# A helical minibinder on a bacterial phosphopantetheinyl transferase

The starting design was an 88-residue minibinder whose third and fourth helices lay against strands and adjoining loops of its target, a bacterial protein of the 4'-phosphopantetheinyl transferase superfamily. All structures and outcomes here were computed, and none was tested experimentally.

Target: MILWQQQASAPLAEALETLARHPELLHPDEIFASDGKARPGPSLAVRGLAKPLLVEALAGQGIELAACQISILPFNAPPEVRLPLALPPGLALHISLSHSGQRVLCLVVLEGRD

Starting design: SLSERFKELFREGDVESLVKILKEEFKEPDDLILALNLVEIVLLEIEGLSMKEIWEVKQKAKEAYEKGGIDGFYEYLEEVLKKAIKKQ

Predicted complex (target, then binder):
């Protein structure tokens, strides 16, 4: 069952500006591809938008992590939330990321298994 | 809220009202991801789809927009909603 759910959206330009001022929102693995090339800006911006929601969802479960400790990977396939610790049994943290030419949107879901 | 009204209409199976609301609220190309988000929520919360299944719906909605513009996008979303409601 869904224990917690939140969404956020922003103009792409605003999300990019926020990410430029707050690079600590991104995990190193989100920034650097295996070949050392930068990842597409809209895909990074929407991840930056999602980080506060992920931090809040985890804090509600008593788990304190900085945004840079959370990675949302892979790119160009269904994204998964990757953490430096295992979640308690029966919890799953899910994410949906979307962007258009001028807008980014994310949905964060914390699910409990029955 | 709009999200709660959308969920209520989905539970009632009223596809025509659902599509009407989306088209009236989200007319611009850059707002279509907001329309898609409302559909994602009912697929997740009510229909119980996995995040992978929802991701596939989003990819197909993008393809529908690329082929037929706004009209193609909403034609596909109507199909998705009809299919989901029939499974209820």
């Amino acid at each position: 069952m869904i224990l917690w759910q939140q969404q956020a959206s922003a103009p792409l330009a605003e999300a990019l500006e926020t990410l430029a001022r707050h690079p600590e929102l991104l995990h190193p693995d989100e920034i650097f591809a295996s070949d050392g090339k930068a990842r597409p800006g809209p895909s990074l911006a929407v991840r930056g938008l999602a980080k506060p929601l992920l931090v809040e969802a985890l804090a509600g479960q008593g788990i304190e992590l900085a945004a840079c400790q959370i990675s949302i990977l892979p790119f160009n396939a269904p994204p998964e939330v990757r953490l430096p610790l295992a979640l308690p049994p029966g919890l799953a943290l899910h994410i949906s990321l979307s962007h258009s030419g001028q807008r980014v949107l994310c949905l964060v879901v914390l699910e409990g298994r029955d | 809220s709009l999200s709660e009204r959308f969920k209520e209409l989905f539970r009632e199976g009223d596809v025509e009202s659902l599509v009407k609301i989306l088209k009236e609220e989200f007319k611009e190309p850059d707002d279509l991801i907001l329309a898609l988000n409302l559909v994602e929520i009912v697929l997740l919360e009510i229909e119980g789809l996995s995040m992978k299944e929802i991701w596939e719906v989003k990819q197909k909605a993008k393809e529908a927009y690329e082929k037929g513009g706004i009209d193609g996008f909403y034609e596909y979303l109507e199909e998705v909603l009809k299919k989901a409601i029939k499974k209820q």

## Helix 3 and its surroundings

Replacing glutamate 40 with glutamine sent computed binding sharply down. Glu40 had hydrogen-bonded to the target's Ser96, and the variant could not be placed reliably. The two side chains are similar in size, so the negative charge probably mattered.

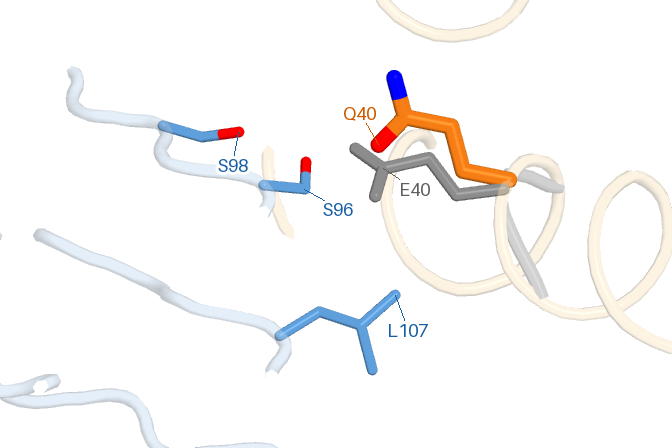
Glutamate 40 to glutamine, overlaid on the earlier pose near Ser96, Ser98 and Leu107, with the old side chain gray, the new one orange and target residues blue. Here and below, any dashes link polar atoms that lie close in one sampled model; the discussion ignores those that don't recur across predictions.

With serine 3 to glutamine, leucine 34 to methionine, glutamate 63 to lysine and isoleucine 85 to valine, computed binding went up, and this design became the current lead. Gln3 gained a hydrogen bond to the target's Gln7, while Met34 added Leu105 to its packing against Arg103. Positions 63 and 85 made no lasting contact. The binder lost Asp31's salt bridge to Arg103 and Asn37's hydrogen bond to Gln7. No single replacement could be credited.

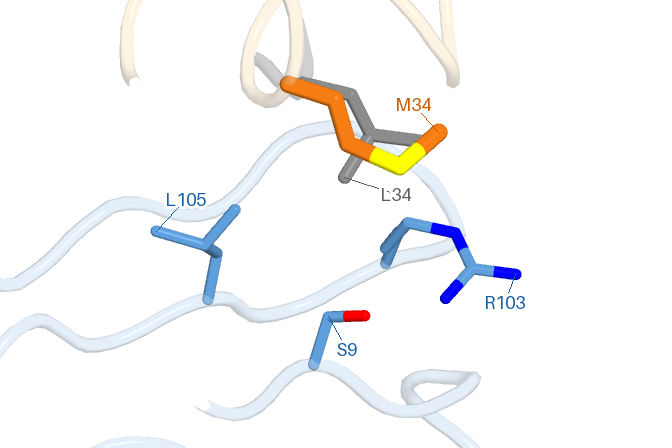
Leucine 34 to methionine, with target Ser9, Arg103 and Leu105.

Combining aspartate 30 to asparagine, isoleucine 33 to methionine, asparagine 37 to phenylalanine and leucine 44 to isoleucine was computed to be strongly unfavorable. Asn30 lost the hydrogen bonds to the target's Ser100 and Gln102 backbone, Met33 packed less widely, and Ile44 traded Ile2 and Val109 for His94. Phe37 touched more of the target, but the binder shifted, perhaps to accommodate the ring.

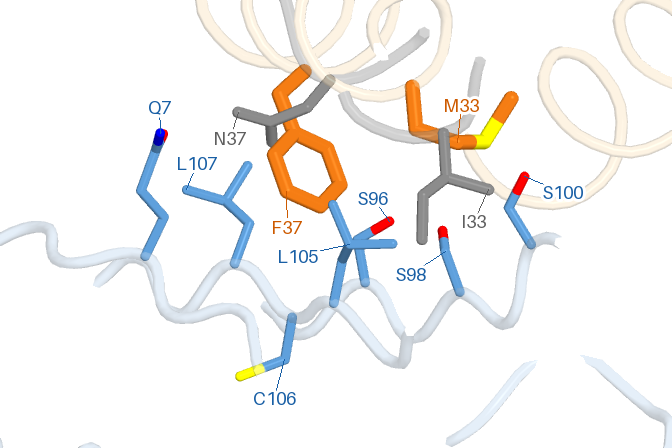
Isoleucine 33 to methionine and asparagine 37 to phenylalanine, with target Gln7, Ser98, Leu105 and neighbors.

## Helices 5 and 1

Lysine 83 to glutamate left computed binding about level. Neither residue kept contact with the target, which probably explained why a charge reversal was tolerated.

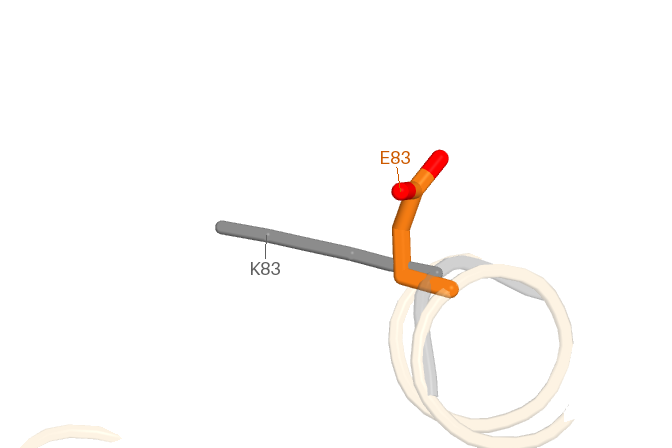
Lysine 83 to glutamate, with no target residue near enough to draw.

Glutamine 3 to glutamate was also computed to be neutral. Both side chains can accept a hydrogen bond, and both bonded to the target's Gln7. Neither design displaced the current lead.

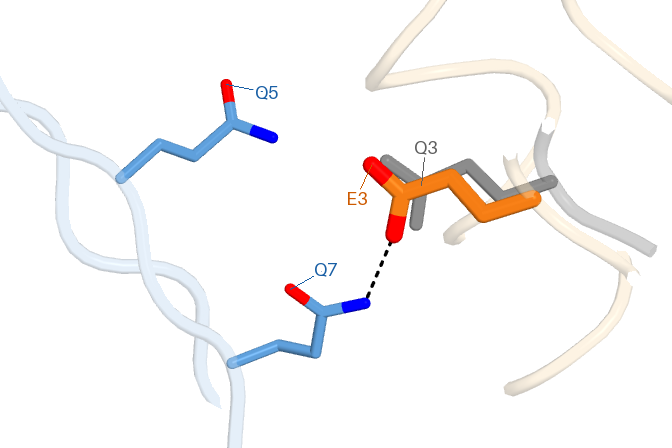
Glutamine 3 to glutamate, with target Gln5 and Gln7.

## Along the strands and the Ser100 loop

Computed binding went down with glutamate 40 to isoleucine. The nonpolar side chain could not hydrogen-bond to the target's Ser96 and only grazed Leu107, while the binder's Leu44 lost contact with Ile2. Like the glutamine result, this suggested a need for the carboxylate.

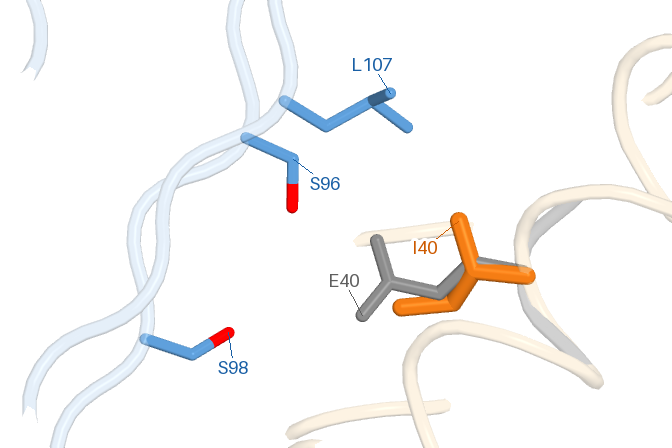
Glutamate 40 to isoleucine, with target Ser96, Ser98 and Leu107.

Aspartate 30 to glutamate was computed to be unfavorable. Asp30 had hydrogen-bonded to the target's Ser100 and Gln102 backbone, whereas Glu30 merely brushed the loop. The extra methylene probably carried the charge past those partners.

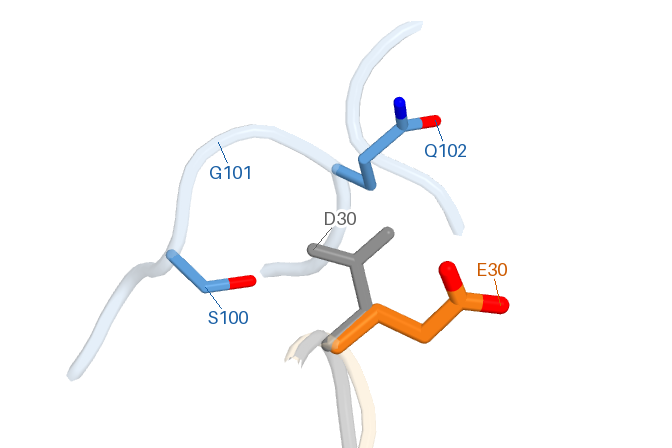
Aspartate 30 to glutamate, with target Ser100, Gly101 and Gln102.

The next design joined isoleucine 33 to leucine, isoleucine 41 to arginine, glutamate 45 to phenylalanine and methionine 51 to glutamine, and computed binding went far down. Arg41 hydrogen-bonded to the target's Gln5 and Gln7, and Gln51 to the backbone of Pro79 and Ile95. However, Leu33 lost Val104 and Leu105, Phe45 gave up a hydrogen bond to Gln5, and the binder's Gln3 and Asp30 also lost bonds. The new polar contacts apparently did not compensate, though the cause could not be isolated.

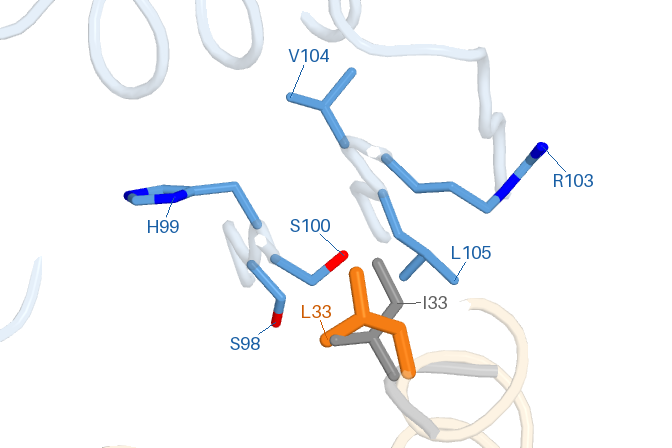
Isoleucine 33 to leucine, with target Ser98, His99, Ser100, Arg103, Val104 and Leu105.

Methionine 34 to glutamate was computed to be strongly favorable and gave a new current lead. Glu34 kept the packing on the target's Leu105 and added a hydrogen bond to Ser9, and its charge plausibly suited the nearby Arg103. Elsewhere, the binder's Asp30 gained packing on Arg103, and Ile41 on Leu107.

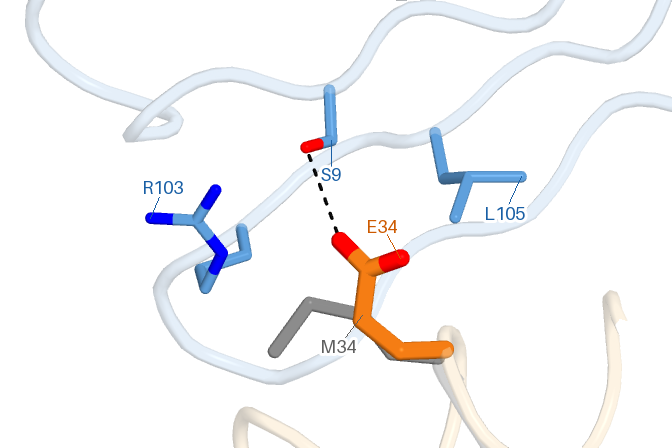
Methionine 34 to glutamate, with target Ser9, Arg103 and Leu105.

## The Pro78 loop and the polar contacts

On changing tryptophan 55 to tyrosine, computed binding went down. Tyr55 still lay against the target's Ala77 and Pro78 and also reached Pro79, so the contacts did not explain the decline.

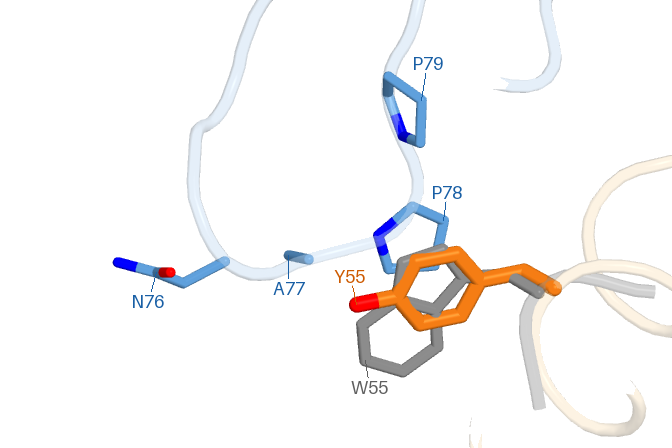
Tryptophan 55 to tyrosine, with target Asn76, Ala77, Pro78 and Pro79.

Glutamate 34 to glutamine took computed binding steeply down. Packing on the target's Leu105 survived, but the hydrogen bond to Ser9 did not. Since neutral methionine and glutamine both trailed glutamate, the charge seemed important.

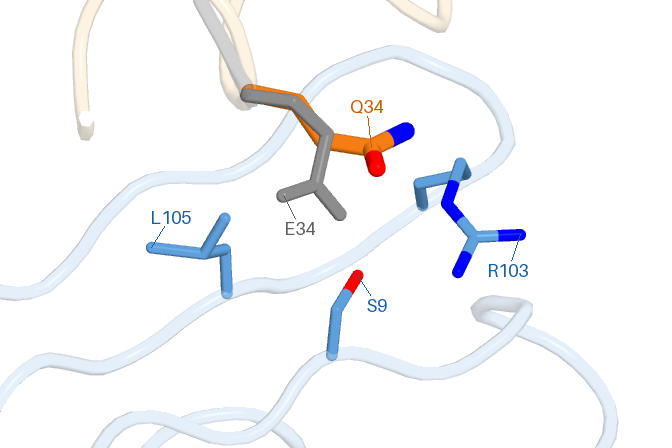
Glutamate 34 to glutamine, with target Ser9, Arg103 and Leu105.

Aspartate 30 to serine was computed to be highly unfavorable. Ser30 hardly met the target's Ser100, Gln102 and Arg103, and the hydrogen bonds disappeared. With serine shorter and glutamate longer, aspartate appeared to have the right reach in this pose.

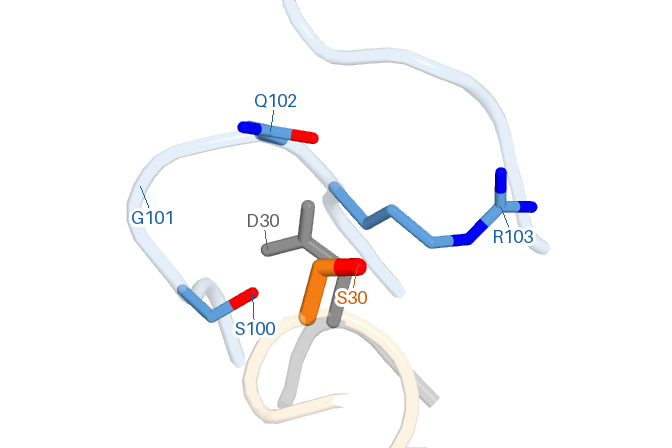
Aspartate 30 to serine, with target Ser100, Gly101, Gln102 and Arg103.

For lysine 58 to aspartate, computed binding went down greatly. Lys58 had donated hydrogen bonds to the target's Ser96, Ser98 and Leu97 backbone, and the variant had no dependable placement. A short, negative side chain presumably could not stand in for a long one ending in an ammonium group.

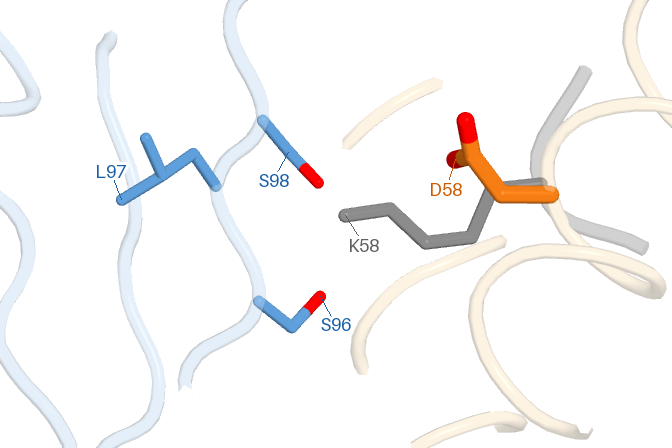
Lysine 58 to aspartate, with target Ser96, Leu97 and Ser98.

## The middle of the interface

Asparagine 37 to proline drove computed binding far up, and the design became the current lead. Pro37 packed on the target's Gln7 as well as Leu105. Proline often disrupts helices, but here its compact ring may have let the surfaces settle together: the binder's Glu40 gained packing on Leu107, Ile41 gained Ile2, and Gln3 bonded to Gln5. The improvement came even though Asp30 lost its hydrogen bonds to the Ser100 loop.

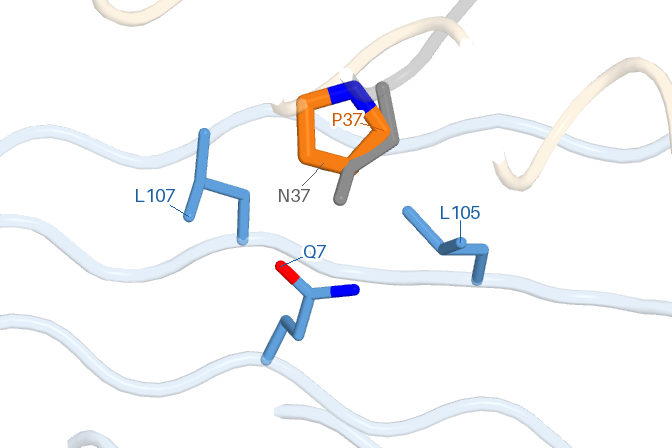
Asparagine 37 to proline, with target Gln7, Leu105 and Leu107.

Together, proline 37 to threonine, glutamate 40 to arginine, methionine 51 to isoleucine and lysine 62 to leucine were computed to be very unfavorable. No trustworthy binding position emerged. The design removed Pro37's packing and reversed the charge facing the target's Ser96. The reversal was a plausible cause, given the earlier results at position 40, but was not tested alone.

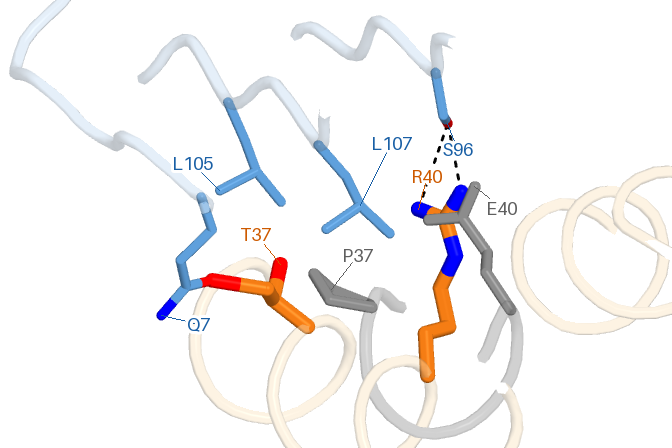
Proline 37 to threonine and glutamate 40 to arginine, with target Gln7, Ser96, Leu105 and Leu107.

Computed binding also went far down with proline 37 to arginine, glutamate 40 to threonine, lysine 58 to arginine and lysine 62 to phenylalanine. The binder's placement was again uncertain. Both residues that had bonded to the target's Ser96 changed at once, along with Pro37, so the design could not show whether arginine alone would serve at 58.

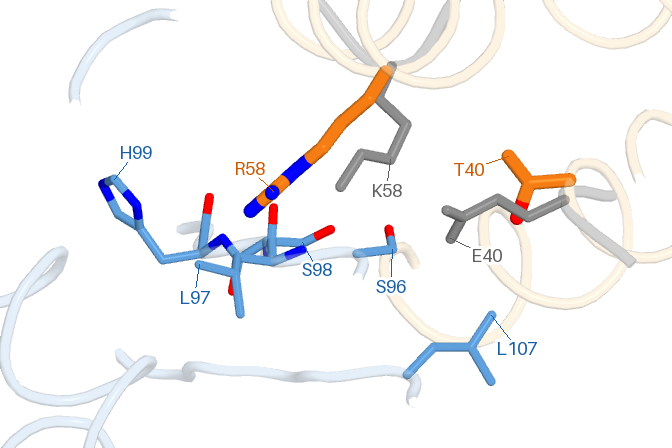
Lysine 58 to arginine and glutamate 40 to threonine, overlaid on the earlier pose near target Ser96, Leu97, Ser98, His99 and Leu107.

## The flanking loops

Tryptophan 55 to tyrosine, now made alongside Pro37, left computed binding essentially unchanged, and Trp55 stayed. Tyrosine again touched the target's Ala77, Pro78 and Pro79, so the contacts gave no reason for the milder outcome.

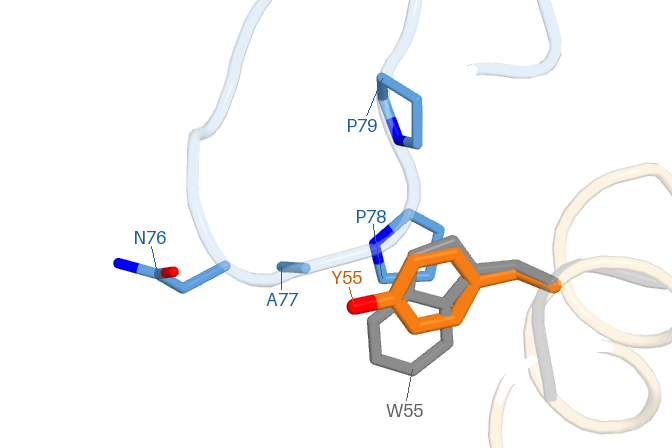
Tryptophan 55 to tyrosine, with target Asn76, Ala77, Pro78 and Pro79.

Aspartate 30 to glutamate was computed to be about neutral in this background and was not kept. Asp30 now only skimmed the target's Gly101, Gln102 and Arg103, and Glu30 skimmed Arg103. With the hydrogen bonds already gone, lengthening the side chain probably had little left to disturb.

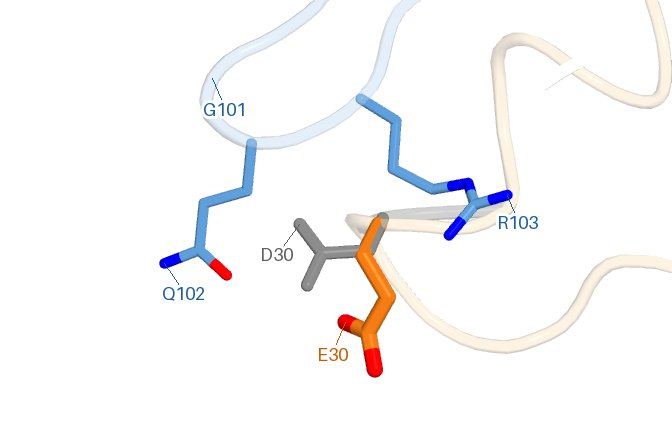
Aspartate 30 to glutamate, with target Gly101, Gln102 and Arg103.

## What the target surface favored

The best design was the one that introduced Pro37, and it also carried Gln3, Glu34, Lys63 and Val85. Its computed binding was far above the start's, and its interface was predicted with confidence.

Final design: SLQERFKELFREGDVESLVKILKEEFKEPDDLIEALPLVEIVLLEIEGLSMKEIWEVKQKAKKAYEKGGIDGFYEYLEEVLKKAVKKQ

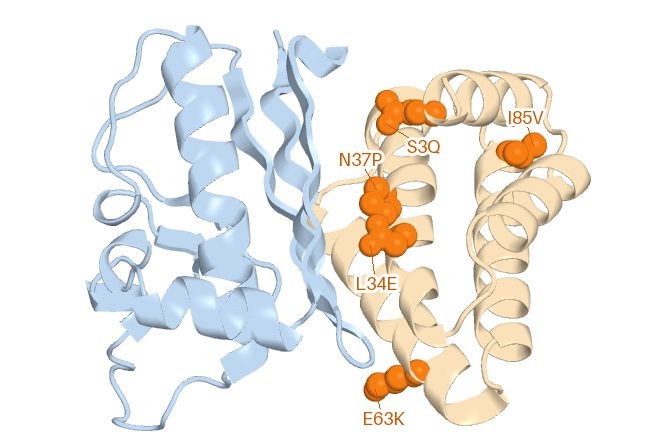
The final complex, with the target pale blue, the binder pale orange and side chains that differ from the start as orange spheres.

The predictions favored three charged anchors on the binder. Glu34 hydrogen-bonded to the target's Ser9 and, in the final design, formed a salt bridge with Arg103. Glu40 bonded to Ser96, and Lys58 to Ser96, Ser98 and the Leu97 backbone. Between the glutamates, they favored a compact proline at 37 against Gln7 and Leu105.

Around these, the binder's Ile33, Ile41, Leu44 and Met51 supplied nonpolar packing on the strands, although none was tested alone. An aromatic ring at 55 covered Ala77 and Pro78, with tryptophan predicted to be the safer choice. Aspartate was preferred at 30 while it bonded to the loop, and positions 3 and 83 tolerated glutamate.

The predictions argued against removing the negative charge at 34 or 40, even with glutamine, and against aspartate at 58. Every design with a bulky residue at 37 was also computed to be unfavorable, though each carried other replacements.